# A nanobody against a RelE/StbE toxin

The target was a RelE/StbE replicon stabilization toxin from Alphaproteobacteria, or possibly one domain of it: MKVIFSNVARRGLKRMPVTDRVAIVSKLERFAADGTGDVIKLVGEPRFRLRHGVWRAVFELVDDVYVVRIAHRKDIYR

The starting binder was a nanobody (VHH): QVQLQESGGGLVQAGGSLRLSCAASGNIFSKTTVGWYRQAPGKEREFVAAIYTGGGTDYADSVKGRFTISRDNAKNTVYLQMNSLKPEDTAVYYCASLMNDYWGQGTQVTVSS

Predicted structure:
């Protein structure tokens, strides 16, 4: 599986400190490779959430890890 | 276990250039973000540059416009082109894949005034 970022997710990455950005991308890459990571399935939707510190990545699994958005935990309920 | 090996460090005058290389013993660089980090004596290791699997790059503010990270997937190698070097760039430089927690042994860069 590859990791693919939506336009919204790419903008979310740019708002993060660079060290967190590199780390969360690396964690998504690990999940795509072997299914490991701090990941939960979201209730009531066909999406998953990966956690890195205070940051959250929401993604879909079809053929690849499609990252829909990345935001600070305080913004995830918008 | 994959081994990462940095090379290309050395002594250079301020304003000069060096190109660092990071070679991997396994075929991992097409599948992972690769980063360069550096550590000067008595300081914490700091982020320098990264190249993502899709080809995008990021840089620490202190090196933007002077350093360029690139990847050659056919050679399984990542490069850091360092131009306009300053004495404060003096450090041991490490390449890493954070996905796997693989780190090289480091290569010394010393920039004289």

Residues are numbered sequentially along each chain, not by an antibody scheme. Nothing was measured: all structures and effects on binding are computed predictions.

## The site

The nanobody sat on a helical stretch of the target. One end was largely nonpolar, with V18, T19, V22, A23 and V25 alongside the basic R21. The other was polar, with S26, E29 and R30.

On the binder, framework residue F47 lay against target V18, T19 and V22. In CDR2, A50 touched V22, Y52 covered V22 and V25, and D58 rested on V18 and R21, forming a salt bridge with the arginine. T33 in CDR1 made backbone and side-chain hydrogen bonds with E29. M99 in CDR3 lay against E29 and R30, with a backbone hydrogen bond to R30.

Each variant was built on, and compared with, the best design so far, called the template. All mutations were in the binder.

## Y52H and L98V

Introduced into the template, Y52H and L98V produced a predicted loss in binding. H52 still met target V22 and V25, but V98 in CDR3 gave up the leucine's faint contact with V22 and S26. Binder T53 gained a hydrogen bond to E29, while D58 stopped packing against R21. Smaller side chains probably covered the valines less well. The template was kept.

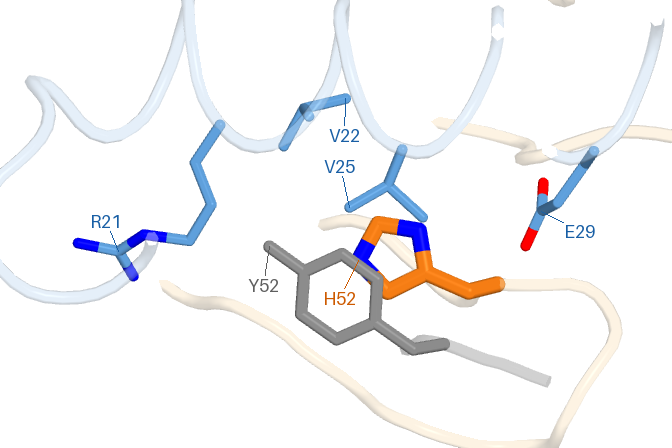
Y52H near target R21, V22, V25 and E29, with the old side chain gray, the new one orange and target residues blue. These views use one predicted model apiece and draw its polar contacts as dashes; a bond that most other predictions lack is treated as absent in the text.

## Y52I and T53H

With Y52I and T53H, the binder was expected to bind far less avidly. No reliable complex emerged, so the new contacts are unknown. Isoleucine is nonpolar but may lack the reach of tyrosine over target V22 and V25. Histidine also added bulk where T53 had only grazed E29.

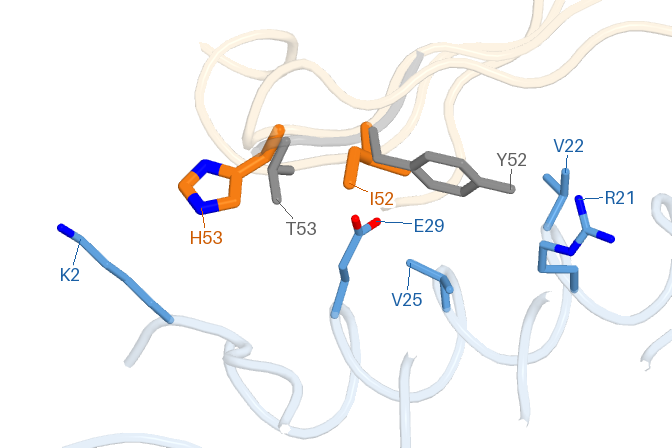
Y52I and T53H laid onto the template's pose, near target V22, V25 and E29.

## T32N and T33K

The modelled outcome of T32N and T33K was a greatly destabilized complex, with no dependable pose. Binder T32 had only brushed target E29, whereas T33 had hydrogen-bonded to it. Lysine complements glutamate in charge, but its long chain probably could not reproduce the close geometry of a threonine hydroxyl.

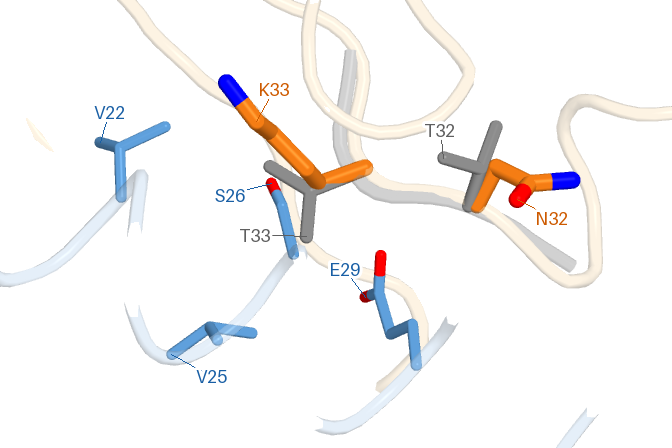
T33K and T32N laid onto the template's pose, near target V25, S26 and E29.

## D58W and L98Y

For this binder, D58W and L98Y were predicted to hinder binding severely, and the nanobody could not be placed with confidence. Tryptophan removed the charge that had paired with target R21. Tyrosine put a large ring where L98 had just reached V22 and S26. Lost pairing, crowding or both could have been responsible.

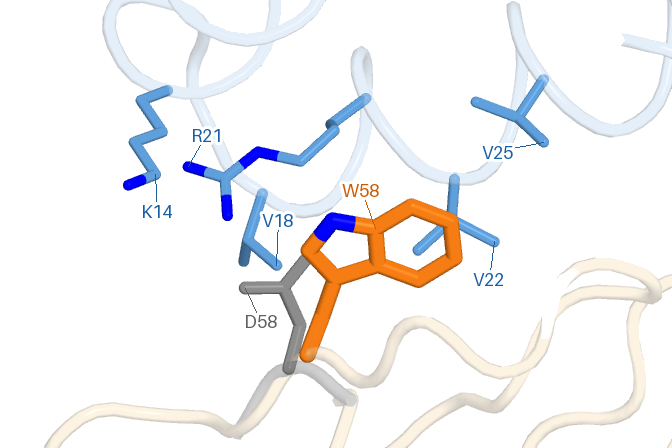
D58W near target V18, R21 and V22.

## T32S and Y52N

Here T32S and Y52N lowered predicted binding sharply, leaving no trustworthy pose. Serine was a mild change at the edge of target E29. Asparagine, short and polar, was the likelier cause, since it offers little surface to V22 and V25. The starting design remained the template.

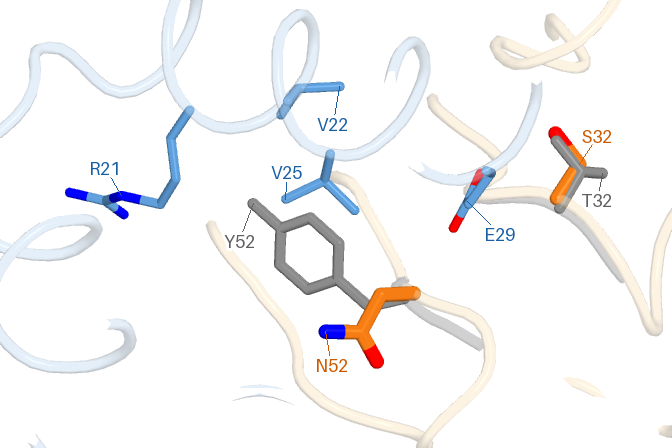
Y52N and T32S laid onto the template's pose, near target V22, V25 and E29.

## T32A and M99K

Introduced into the template, T32A and M99K produced a predicted gain in binding. The contacts did not reveal why. A32 still grazed target E29, and K99 kept the methionine's packing against E29 and R30 and its backbone hydrogen bond. Lysine retains a long aliphatic stem and adds a positive charge that might suit E29, although no salt bridge appeared. Both mutations were carried forward.

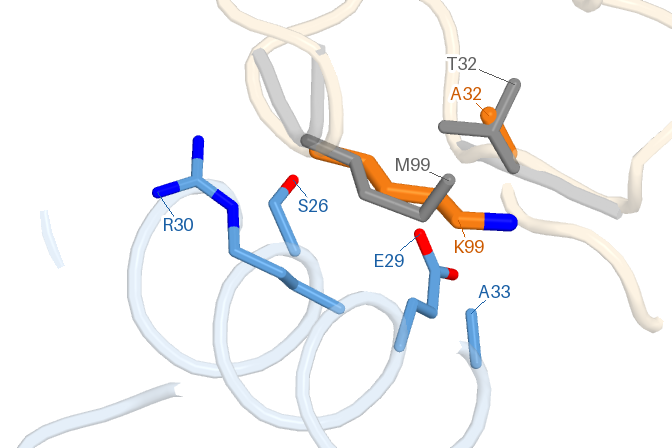
M99K and T32A near target S26, E29 and R30.

## D58E and K99I

With D58E and K99I, the binder was expected to bind much less avidly, and no convincing pose was found. Glutamate kept the charge facing target R21 but extended it by a methylene. Isoleucine replaced the flexible chain lying along E29 and R30 with a shorter, branched one. Either could have spoiled the fit.

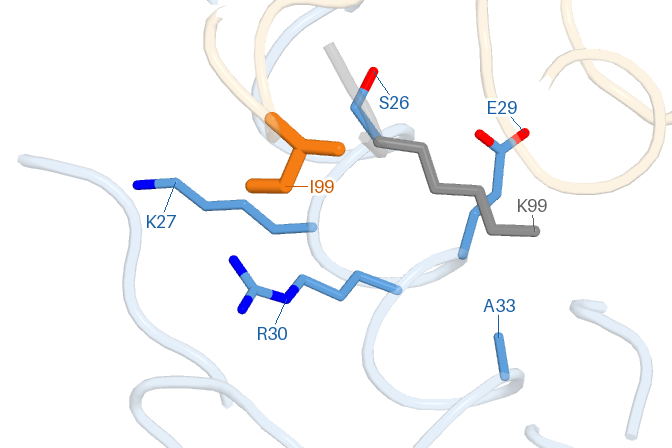
K99I near target S26, E29 and R30.

## D58H and L98F

The computed outcome of D58H and L98F was a strongly destabilized complex without a reliable pose. Histidine cannot supply a negative partner for target R21. In this template, L98 made a backbone hydrogen bond to R30, which a bulky phenylalanine might have disturbed by shifting CDR3.

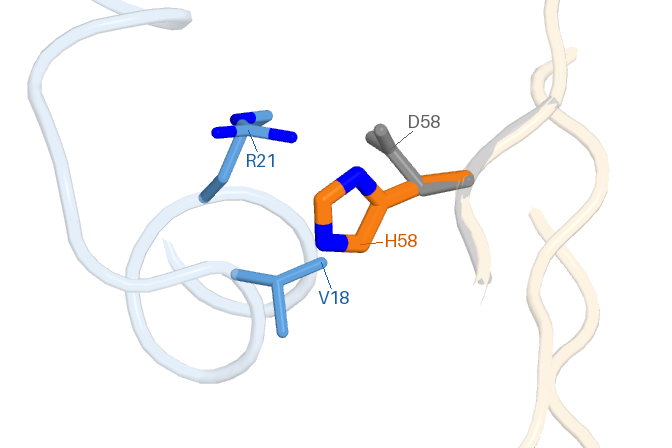
D58H laid onto the template's pose, near target V18 and R21.

## A50F and Y52I

For this binder, A50F and Y52I were predicted to hinder binding greatly, with no credible placement on the target. The methyl of A50 already touched target V22, so a phenyl ring may have had no room. Isoleucine again removed the aromatic cover over V22 and V25. Hydrophobic side chains still have to match the shape of a hydrophobic patch.

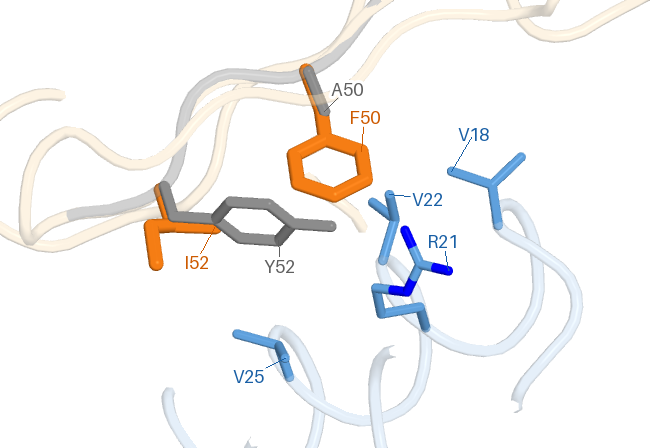
Y52I and A50F laid onto the template's pose, near target V18, V22 and V25.

## Y52F and D58E

Here Y52F and D58E lowered predicted binding steeply, and the pose became uncertain. Both were conservative: one removed a hydroxyl from the ring over target V22 and V25, and the other lengthened the acid facing R21. Since Y52 had shown no hydrogen bond to the target, the longer acid was a plausible cause, but the two effects were not separated.

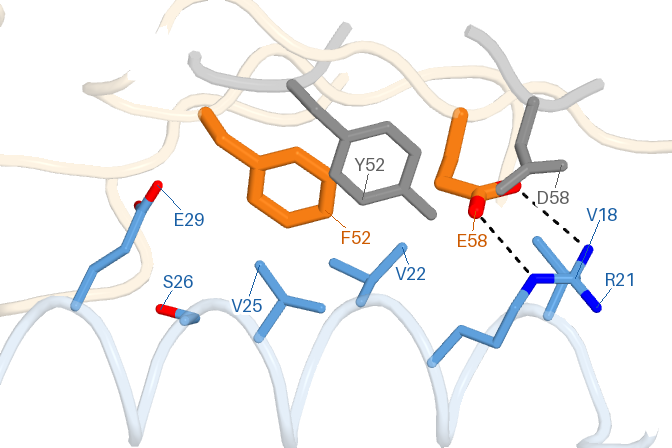
Y52F and D58E near target V18, R21, V22 and V25.

## T33S and K99Y

Introduced into the template, T33S and K99Y produced a large predicted loss in binding, with no dependable complex. Serine kept a hydroxyl for target E29 but lacked the methyl that may help orient it. Tyrosine put a rigid, uncharged ring where lysine had run along E29 and R30. Both changes thus fell on the polar end of the site.

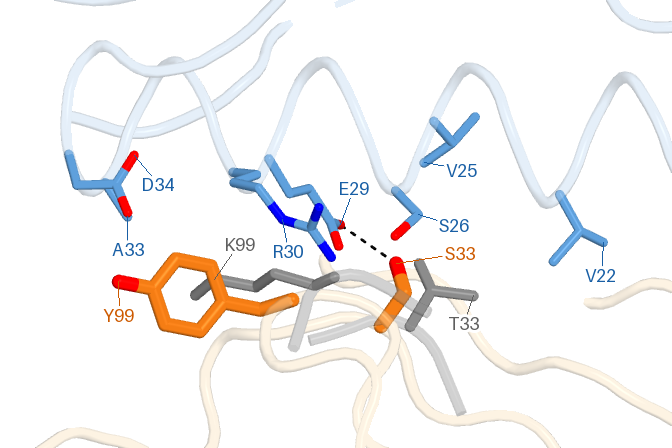
K99Y and T33S near target S26, E29 and R30.

## T53I and G54E

With T53I and G54E in CDR2, the binder was expected to bind more avidly. T53 had scarcely reached target E29, whereas I53 packed against it. Glutamate has methylenes beneath its charge, and isoleucine may have covered them. E54, like the glycine before it, made no lasting target contact, though an indirect contribution remained possible. Both mutations entered the template.

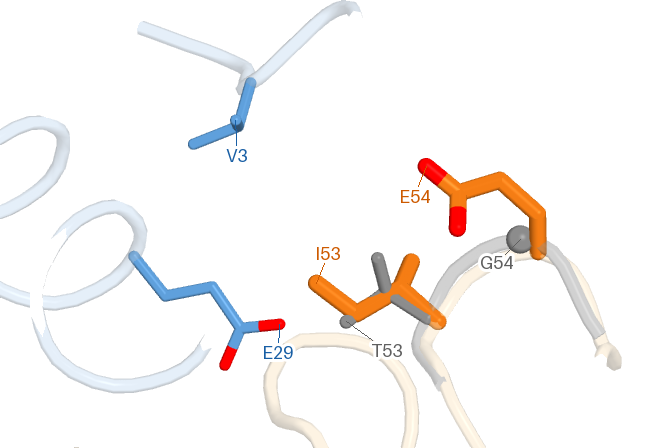
T53I and G54E near target V3 and E29.

## A32Y and K99N

The predicted outcome of A32Y and K99N was a greatly destabilized complex. Y32 only brushed target E29 despite its size. N99 still lay against E29 and R30 but lost the backbone hydrogen bond.

Binder L98 gained packing against V22 and V25 and a backbone hydrogen bond to S26, while F47 left V18 and T19, and A50 left V22. The nanobody seemed to have tilted toward CDR3 at the expense of the nonpolar end, so the template was kept.

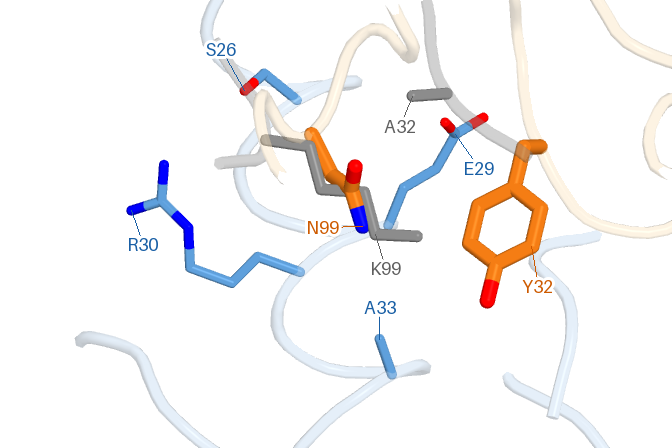
K99N and A32Y near target S26, E29 and R30.

## I53Y and N100D

For this binder, I53Y and N100D were predicted to hinder binding. Y53 only skimmed target E29, where isoleucine had fitted against it. D100 in CDR3 stayed at the fringe of R30, as the asparagine had. The lost packing at position 53 was the more evident explanation, and neither mutation was kept.

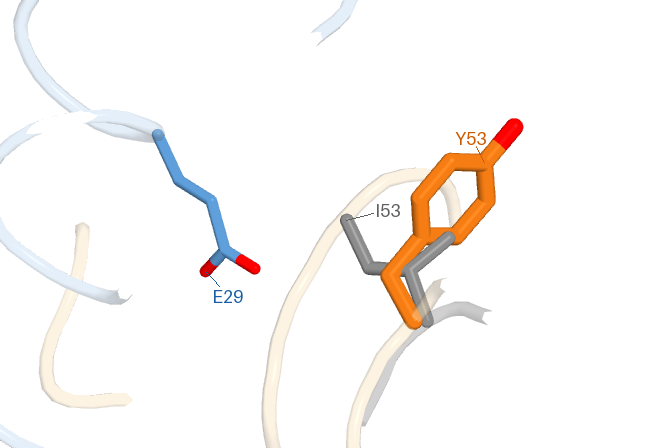
I53Y near target E29.

## T33R and D58E

Here T33R and D58E lowered predicted binding drastically, and no reliable pose remained. On charge alone, arginine should suit target E29 and glutamate should suit R21. Both, however, were longer than the residues they replaced, and may have overshot their partners. D58E had now accompanied a large predicted loss with three different companion mutations.

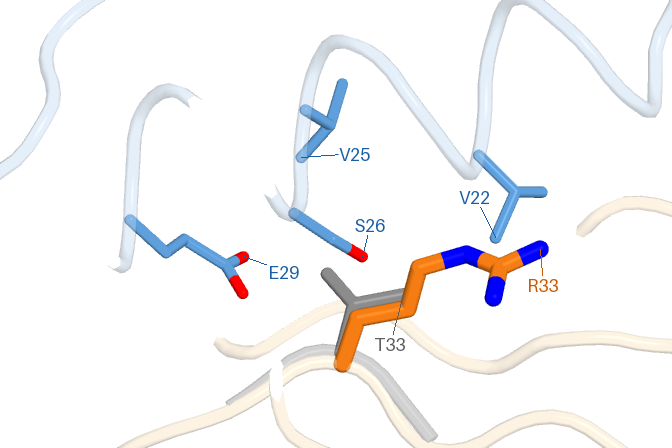
T33R laid onto the template's pose, near target V25, S26 and E29.

## Y52E and D58T

Introduced into the template, Y52E and D58T produced a predicted loss in binding. The nanobody moved to a different pose, in which E52 and T58 both touched and hydrogen-bonded to target Y66, and T58 also met S6. Removing the ring over V22 and V25 together with the salt bridge to R21 probably left too little to hold the original arrangement. The template was unchanged.

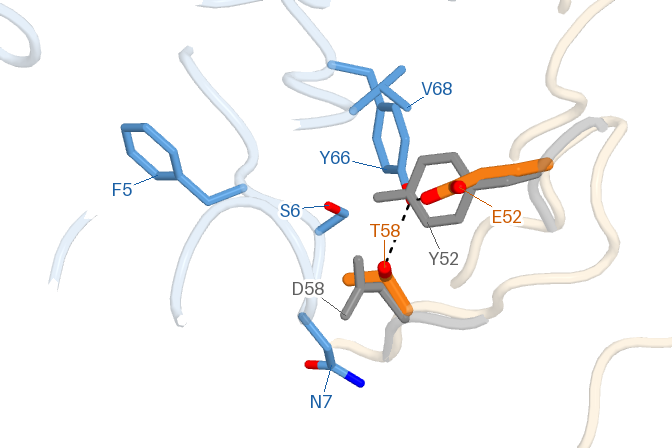
D58T and Y52E near target S6 and Y66, with the template laid onto the variant's pose.

## N100D and D101N

With N100D and D101N, the binder was expected to bind more avidly. The pair moved a negative charge one step along CDR3. D100 only grazed target R30, and N101 lost the aspartate's slight contact with it. The charge may have been better placed relative to the arginine, but the contacts did not explain the gain. Both mutations were carried forward.

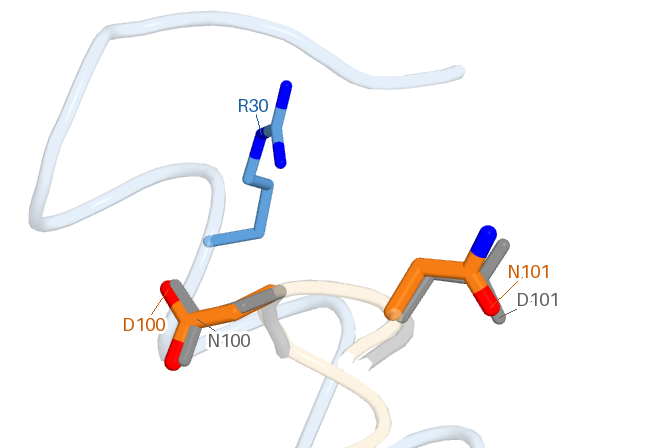
N100D and D101N near target R30.

## A32T and K99M

The modelled outcome of A32T and K99M, which restored the starting residues, was a destabilized complex. T32 gained a hydrogen bond to target E29, while M99 kept its packing against E29 and R30 but lacked the backbone hydrogen bond. Methionine had made that bond in the starting design, so its loss depended on context. The result again favored A32 and K99 as a pair, and they stayed.

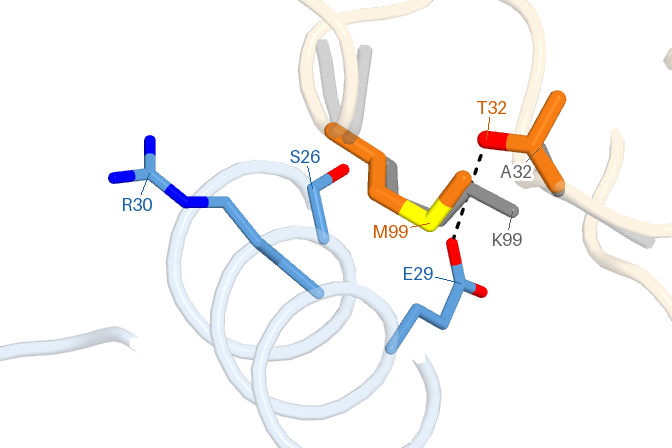
K99M and A32T near target S26, E29 and R30.

## Y59G and D100N

For this binder, Y59G and D100N were predicted to be roughly binding-neutral. Position 59 in CDR2 had no persistent target contact with either residue, and N100 lost only a marginal touch on target R30. Unless the two changes offset each other, the charge at position 100 mattered little. The template was retained.

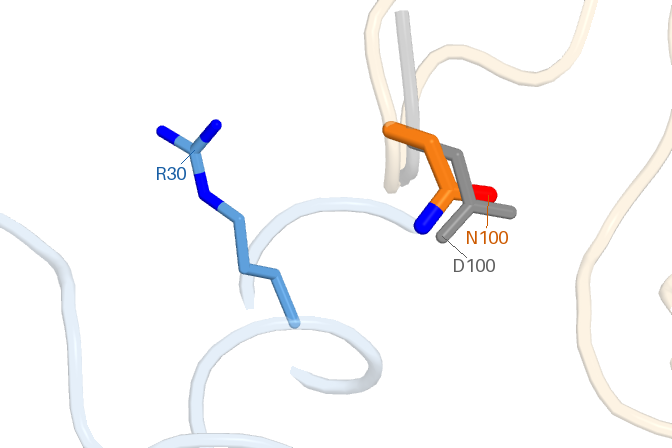
D100N near target R30.

## The final design

The best design carried T32A, T53I, G54E, M99K, N100D and D101N. It had a confidently modelled interface and was predicted to bind far better than the starting nanobody.

Its sequence was: QVQLQESGGGLVQAGGSLRLSCAASGNIFSKATVGWYRQAPGKEREFVAAIYIEGGTDYADSVKGRFTISRDNAKNTVYLQMNSLKPEDTAVYYCASLKDNYWGQGTQVTVSS

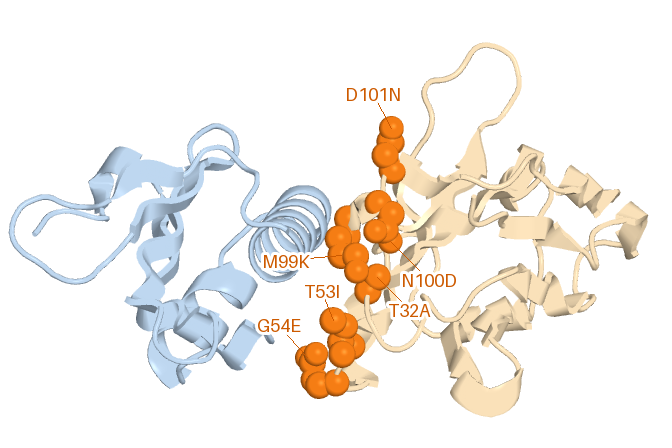
The final complex, with the target pale blue, the binder pale orange and side chains that differ from the start shown as orange spheres.

## What this target wants from a binder

At the nonpolar end, the predictions favored aromatic cover with a small residue between: binder F47 over target V18, T19 and V22, A50 against V22, and Y52 across V22 and V25. Beside these, they favored a short acid, D58, paired with target R21. Every variant that changed position 52 or 58 fared worse, even with conservative replacements. F47 was never varied.

At the polar end, the predictions favored surrounding target E29 with a compact hydrogen-bonding residue at binder position 33, a branched aliphatic one at 53 and a long, flexible lysine at 99 that also reached R30. A small alanine sufficed at 32. Positions 54, 100 and 101 changed in improved variants but made little or no contact.

The predictions argued against long basic residues at 33, rings at 50, 53, 98 or 99, and removing or lengthening the acid at 58. Because mutations always came in pairs, each single-position preference remains an inference. Overall, the models favored preserving the close fit around target R21, V22 and V25 while refining the binder's edge around E29 and R30.